Designing a nanobody against a DUF3301 protein

The target is a DUF3301 domain-containing protein from Methylococcales, possibly just one domain of it. Its site comprises the C-terminal tail, a neighbouring strand and loop, and the end of a helix.

Target sequence: MFNNIVSISLLLLFYWYWQAAQTAKMLALHATKSRCMALELLMLDEYVALSGMGLKRNAAGKWQVCRCYTFEFASIGDERYNGVCTVLGDRVLSITMQPYRIE

Starting nanobody (VHH), 122 residues: QVQLQESGGGLVQAGGSLRLSCAASGTTLSDYRVGWYRQAPGKEREFVATILRRGGTKYADSVKGRFTISRDNAKNTVYLQMNSLKPEDTAVYYCAVDLSGSPYFSPENAYWGQGTQVTVSS

Backbone model:
């Protein structure tokens, strides 16, 4: 009886964590692709990789999970560059990009 | 200290023209890469045009053939001539100067103006 309640609770917590992680990854992917298109850069592989997690307070003072995603992009040559998209909770906090060749 | 001031924005009908100006103080623009960017509410700031250190120009695909970037070294000013304006060109237009001497660009290290509003009515 007690083991069943604990087991169900753990499954629900894992599902909730998994859902939040998938949402954040899709937000990061969409935001980085949009940023690359706006700057006329090519987002390589159209893929973001989780590179870090933590906790950070949002503008309202509440603690939220902070996830960092790395992505690769190209400019006018064959060089690959890296960028980082930071997602706080369910919102994109920032996108930073390595300096890239423009001429 | 470097300061940029955009001007020349306003309301114009579709098909009309505007010329934006980016005047600088605290530096000379003649030897530096200067770019124009625009941002509509709720959208990403997007690249419009750039004039390179050596005079070459680059344009976003959405504005090629309609917009022309130029510089006037005597006035320390960079211009964006916008022709055949469309409602989708409505945005706040920003100029940015890159004071680096490298072929690499980083928006975080550029100096940005405060922006000028361009509104194109249908």
């Amino acid at each position: 009886m007690f083991n069943n309640i604990v087991s169900i609770s753990l499954l629900l917590l894992f599902y909730w964590y998994w859902q939040a992680a998938q949402t954040a990854k899709m937000l990061a992917l969409h935001a980085t692709k949009s940023r690359c298109m706006a700057l006329e850069l090519l987002m390589l592989d159209e893929y973001v990789a989780l590179s870090g997690m933590g906790l950070k307070r949002n503008a309202a003072g509440k603690w939220q999970v902070c996830r960092c995603y790395t992505f690769e992009f190209a400019s006018i040559g064959d060089e690959r560059y890296n960028g980082v998209c930071t997602v706080l909770g369910d919102r994109v906090l920032s996108i930073t990009m390595q300096p890239y060749r423009i001429e | 200290q470097v300061q940029l001031q955009e001007s020349g924005g306003g309301l114009v009908q579709a098909g009309g023209s505007l010329r934006l100006s980016c005047a600088a103080s605290g530096t000379t623009l003649s030897d530096y890469r200067v770019g124009w960017y625009r941002q509509a509410p709720g959208k990403e700031r997007e690249f419009v045009a750039t004039i390179l250190r050596r005079g070459g120009t680059k344009y976003a695909d959405s504005v090629k053939g309609r917009f022309t970037i130029s510089r006037d070294n005597a006035k320390n000013t960079v211009y964006l001539q916008m022709n055949s304006l469309k409602p989708e060109d409505t945005a706040v237009y920003y100029c940015a100067v890159d004071l680096s001497g490298s072929p690499y660009f980083s928006p975080e290290n550029a100096y940005w103006g405060q922006g000028t509003q361009v509104t194109v009515s249908s």

Numbering runs sequentially along each chain and follows no antibody scheme. All structures and binding effects here come from computation rather than measurement.

Initially, the binder's CDR3 loop lies along the target's tail, P99 to E103, whose tip also meets CDR1 and CDR2. The binder's framework rests against target residues between S34 and E40. Each mutant edits the best binder so far, called the parent sequence, and is compared with it.

The first mutant changes L to Y at position 52 in CDR2 and Y to E at position 104 in CDR3. The leucine touches target E103; the original tyrosine hydrogen-bonds to target E79 and lies against Y81 and P99 through R101. This form is predicted to grip the target far less tightly. No reliable pose emerges, perhaps because a carboxylate replaces a well-packed ring near acidic E79.

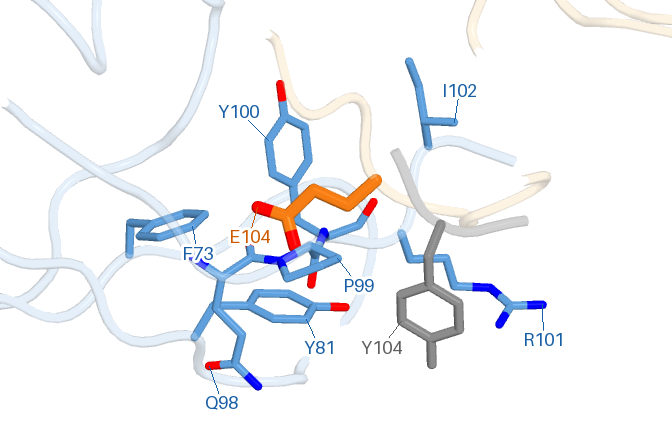
Y to E at position 104 on the parent's pose, with the old side chain gray, the new one orange, and target residues including Y81 and P99 through R101 blue. Dashes in these pictures mark polar contacts in a single prediction; the discussion ignores those that don't recur across predictions.

Next come P to D at position 103 and S to D at position 106, both in CDR3. The proline touches target R101 and E103 and shares a backbone hydrogen bond with I102; the serine touches target P99. Versus the parent sequence, this mutant is predicted to be the stronger binder, and both edits are carried forward. Binder D103 adds a salt bridge to target R101 and a backbone bond to target E103, while D106 still touches P99. Binder R53 and R54 gain backbone hydrogen bonds to target E103, though K58 loses its bond to I102. The added tail contacts plausibly outweigh the repulsion between binder D103 and target E103, but neither edit is tested alone.

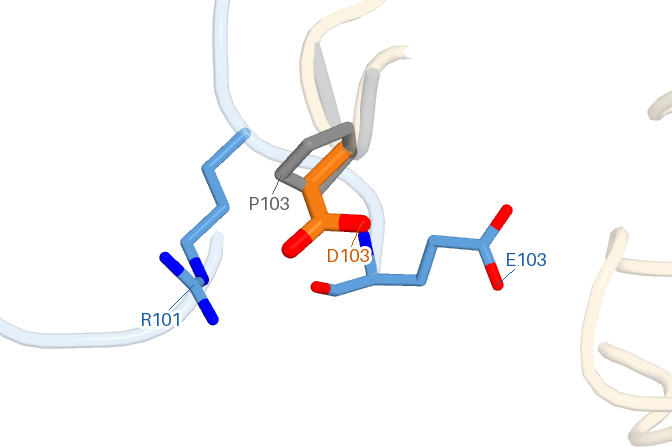
P to D at position 103, with target R101 and E103.

R to V at position 33, in CDR1, comes with D to N at position 103. The arginine touches target I102 and forms a salt bridge with E103; the aspartate pairs with target R101. With these edits, predicted affinity falls sharply. The binder's placement becomes uncertain, possibly because both salt bridges lose a charged partner.

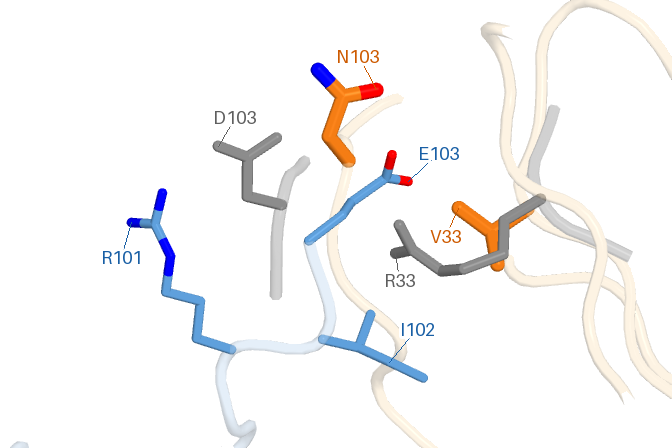
V33 and N103 on the parent's pose, with target R101, I102 and E103.

Consider R to A at position 33 with R to N at position 53, in CDR2. Both arginines form salt bridges with target E103. Computed affinity is greatly decreased relative to the parent sequence. No dependable complex results, suggesting that the tail's acidic tip needs positive charge around it.

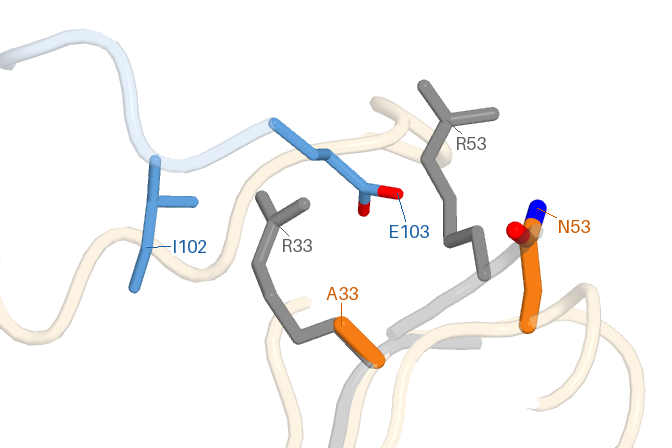
A33 and N53 on the parent's pose, with target I102 and E103.

Another mutant has L to I at position 52 and Y to F at position 104. The leucine rests on target E103, and the tyrosine hydrogen-bonds to target E79. For predicted binding, the pair is strongly detrimental. Its contacts cannot be trusted, but either the missing hydroxyl or isoleucine's different branching could matter. Chemically similar residues need not be interchangeable.

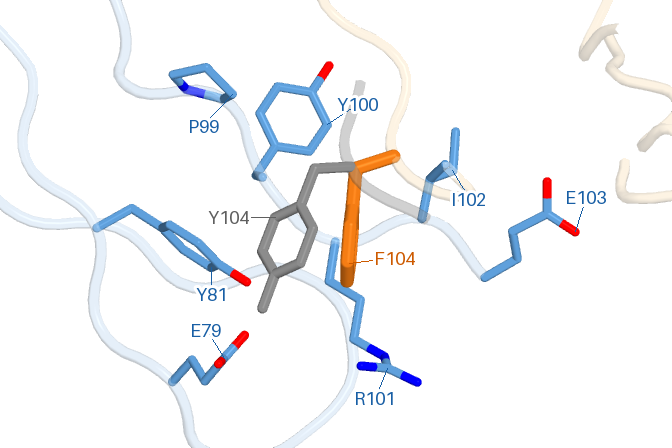
F104 on the parent's pose, with target residues including E79 and Y81.

Within CDR3, F to Y at position 105 accompanies D to G at position 106. The phenylalanine lies against target Y100 and I102, sharing a backbone bond with Y100; the aspartate touches target P99. Introducing these edits greatly lowers expected affinity. The pose is unresolved. A hydroxyl may suit this nonpolar contact poorly, or glycine may loosen the loop.

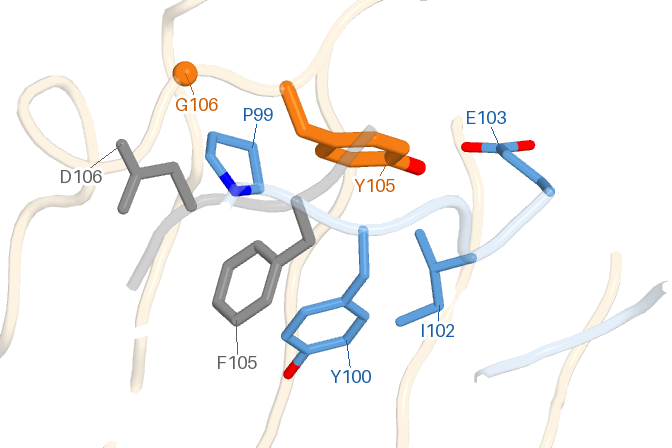
Y105 and G106 on the parent's pose, with target P99, Y100, I102 and E103.

In CDR2, take T to E at position 50 and K to E at position 58. The threonine has no consistent target contact, and the lysine only grazes target I76 and I102. This form is predicted to grip far less tightly. It finds no clear placement, perhaps because the added negative charges repel the tail's acidic end.

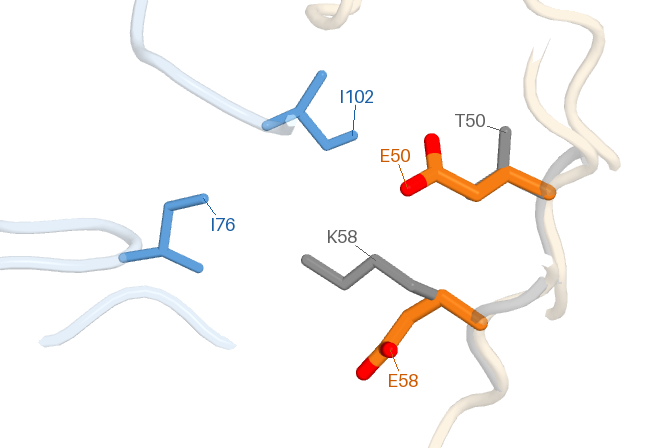
E50 and E58 on the parent's pose, with target I76 and I102.

Back in CDR3, F to L at position 105 joins P to M at position 107. The ring contacts target Y100 and I102, while the proline just brushes Y100. Versus the parent sequence, this mutant is modelled as much the weaker binder. Its geometry is uncertain; less packing surface or a less rigid loop could be responsible.

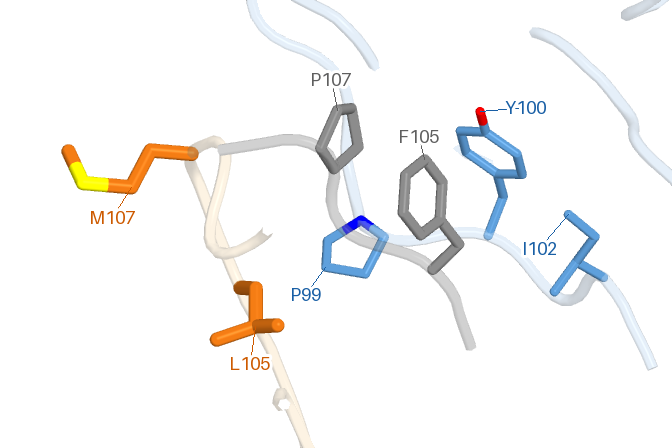
L105 and M107 on the parent's pose, with target P99, Y100 and I102.

F to L at position 105 now comes with Y to L at position 59, in CDR2. The phenylalanine sits against the tail, whereas the tyrosine scarcely reaches target E40. So modified, the binder's computed affinity falls steeply. Again no pose is credible. The recurring leucine at 105 is a reasonable suspect, although it is never isolated.

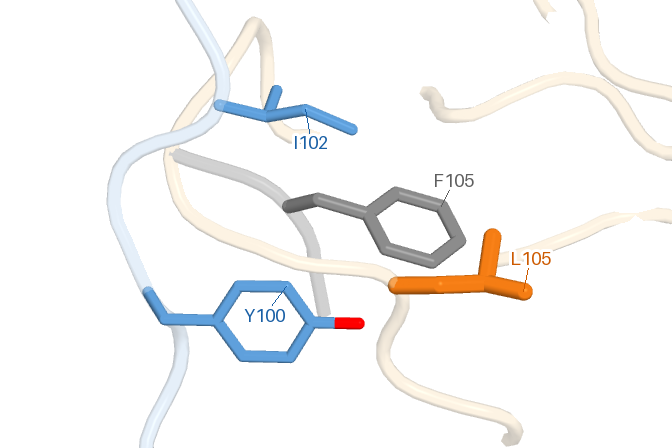
L105 on the parent's pose, with target Y100 and I102.

The next mutant combines D to G at position 103 with F to Y at position 105. The aspartate pairs with target R101, and both residues make backbone bonds to the tail. Predicted affinity is far below that of the parent sequence. No trustworthy arrangement appears. Glycine removes the charge and may unsettle the backbone pairing, and the hydroxyl may add its own cost.

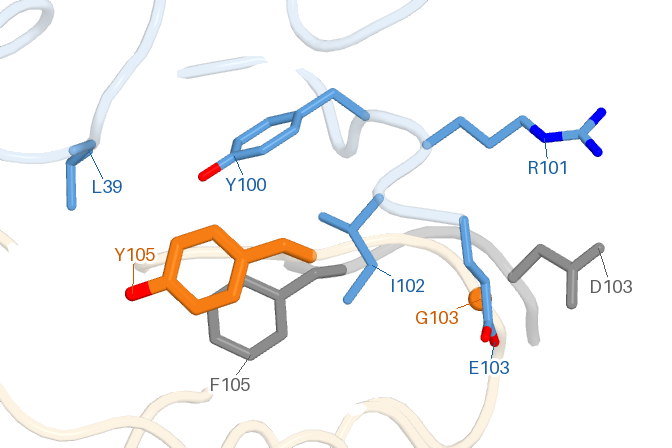
G103 and Y105, with target L39 and Y100 through E103.

Now take F to M at position 105 and D to F at position 106, replacing residues that together touch target P99, Y100 and I102. For modelled binding, the pair is detrimental. The new residues keep those contacts, and binder E44 gains a hydrogen bond to the backbone of target R35. However, binder Y104 loses target E79 and Y81, and R54 loses its backbone bond to target E103. The cost thus appears to fall on unedited residues.

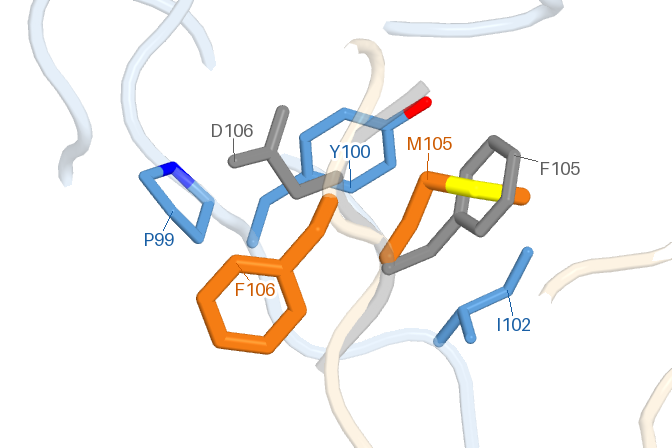
M105 and F106, with target P99, Y100 and I102.

L to Q at position 52 is paired with F to M at position 105. The leucine meets target E103, and the ring meets target Y100 and I102. Introducing both sharply lowers predicted affinity. No convincing pose remains. Since methionine allows one in the previous mutant, polar glutamine may contribute to the loss.

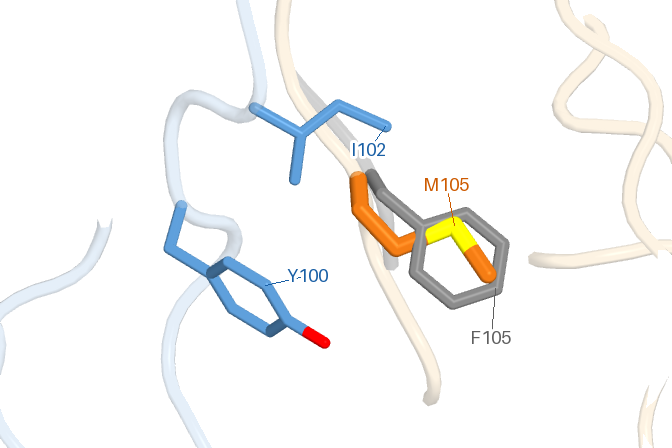
M105, with target Y100 and I102.

Next, L to Y at position 52 accompanies D to R at position 103. Both old residues touch target E103, and the aspartate pairs with target R101. This form is expected to grip far less tightly. Binder Y52 gains a hydrogen bond to the backbone of target I102, and R103 keeps the backbone pairing, but it puts positive charge beside target R101. Binder R53 and R54 lose their backbone bonds to target E103, and R53 its salt bridge too. Repulsion and these losses probably outweigh the new bond.

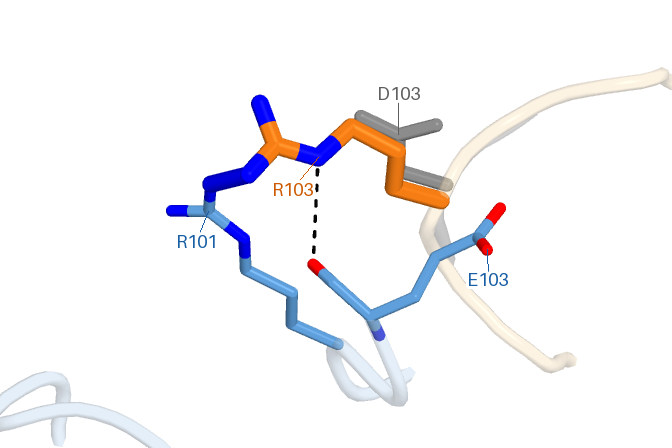
D to R at position 103, with target R101 and E103.

Consider Y to L at position 104 with D to W at position 106. Both old residues touch target P99, and the tyrosine also reaches E79, Y81, Y100 and R101. Versus the parent sequence, this is predicted to be a far weaker binder. Its placement is unreliable. Leucine lacks the ring and hydroxyl, and tryptophan may crowd the loop.

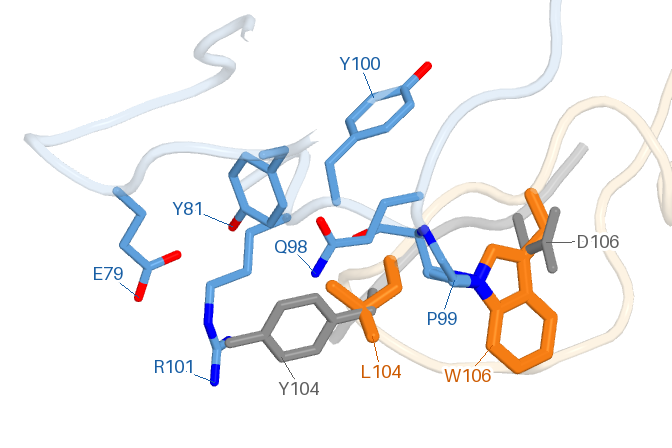
L104 and W106, with target residues including E79, Y81 and P99.

R to I at position 53 comes with Y to L at position 104. The arginine bonds to target E103, and the tyrosine to target E79. Through these edits, computed affinity falls a long way. No definite pose emerges, plausibly because neither hydrocarbon side chain can bond to those acids.

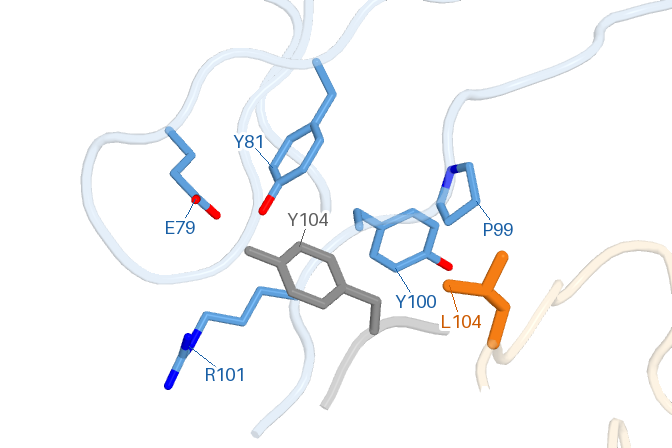
L104 on the parent's pose, with target E79, Y81 and P99 through R101.

Another mutant has F to W at position 105 and D to N at position 106. The phenylalanine contacts target Y100 and I102, and the aspartate target P99. Predicted affinity is increased relative to the parent sequence, and both edits are carried forward. W105 and N106 preserve those contacts, including the backbone bond to Y100. Binder E44, in the framework, gains hydrogen bonds to target S34 and the R35 backbone and touches A38, while binder R54 loses its backbone bond to target E103. The larger ring may cover the tail better, or the neutral amide may suit this acidic site; the two effects cannot be separated.

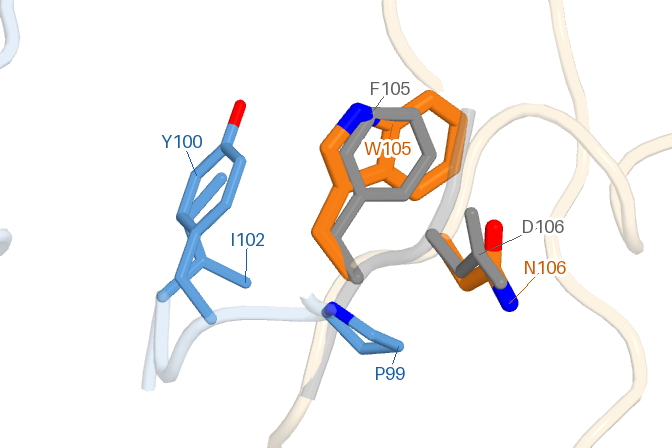
W105 and N106, with target P99, Y100 and I102.

On this parent sequence come T to A at position 50 and L to P at position 52. Only the leucine makes steady contact, with target E103. For predicted binding, the pair is highly detrimental. The complex is poorly defined, perhaps because proline distorts CDR2 just ahead of its arginines.

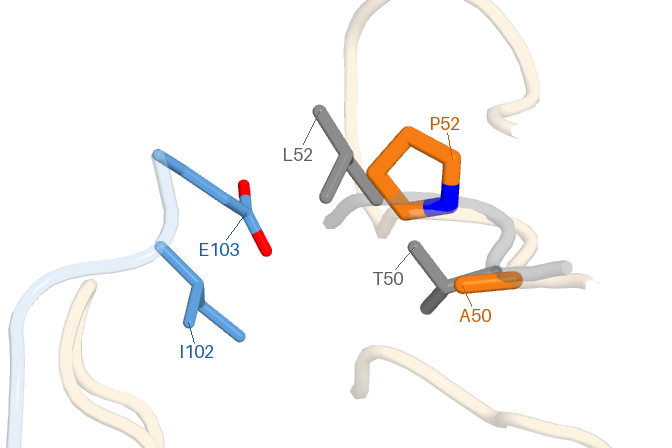
A50 and P52, with target I102 and E103.

L to Y at position 52 now joins W to I at position 105. The leucine touches target E103, and the tryptophan target Y100 and I102. Introducing these edits greatly lowers modelled affinity. No pose is dependable; extra bulk at 52 or lost ring surface at 105 could explain it.

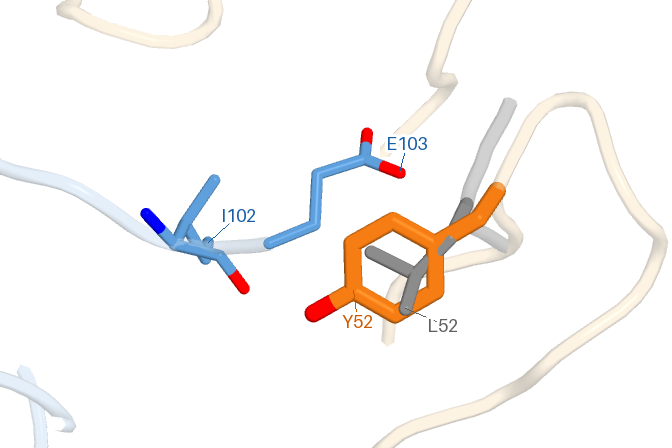
Y52 on the parent's pose, with target I102 and E103.

Take D to E at position 103 with N to S at position 106. In this parent sequence, the aspartate makes backbone bonds to target I102 and E103 but no longer pairs with R101; the asparagine touches target P99. This form is predicted to grip far less tightly. There are no reliable contacts to explain why, though the longer acid might approach the target's terminal glutamate too closely.

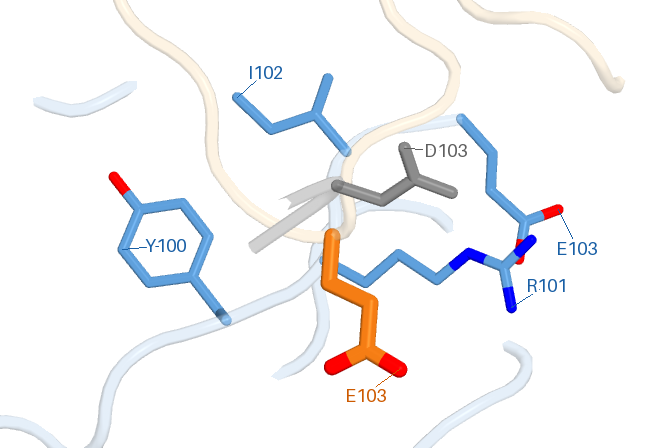
D to E at binder position 103, with target Y100 through E103.

The best design overall carries P to D at position 103, F to W at position 105 and S to N at position 106. It is predicted to bind far better than the starting nanobody, and its interface is modelled with moderate confidence.

Final sequence: QVQLQESGGGLVQAGGSLRLSCAASGTTLSDYRVGWYRQAPGKEREFVATILRRGGTKYADSVKGRFTISRDNAKNTVYLQMNSLKPEDTAVYYCAVDLSGSDYWNPENAYWGQGTQVTVSS

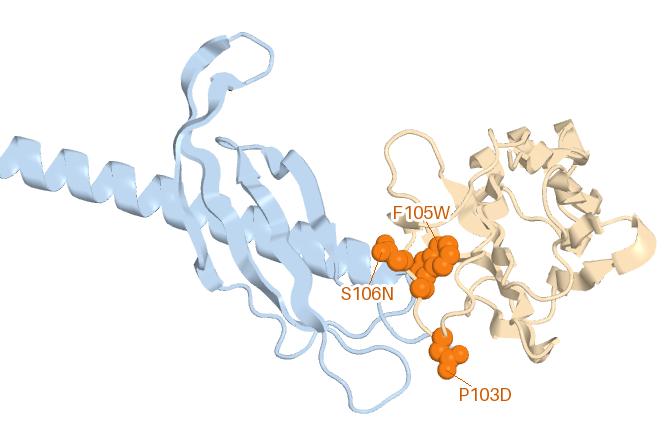
The final complex, with the target pale blue, the binder pale orange, and side chains that differ from the start as orange spheres.

Because the edits come in pairs, preferences at single positions remain inferences. The predictions favor a CDR3 that pairs its backbone with the target's tail. They favor a short acid at binder position 103, tyrosine at 104 to reach target E79 and Y81, a large, mostly nonpolar ring at 105 against target Y100 and I102, and a compact polar residue such as asparagine at 106. They also favor keeping binder R33, R53, R54 and L52 around target E103. Binder E44, E46 and F47 hold the target's helix in the model, though no edit tests them.

The predictions argue against removing the arginines near the tail's tip, adding acids to CDR2, replacing binder L52 or Y104, and setting positive charge against target R101. Glycine at binder position 103 or 106, and tyrosine or a ringless side chain at 105, likewise appear only in mutants predicted to bind more weakly.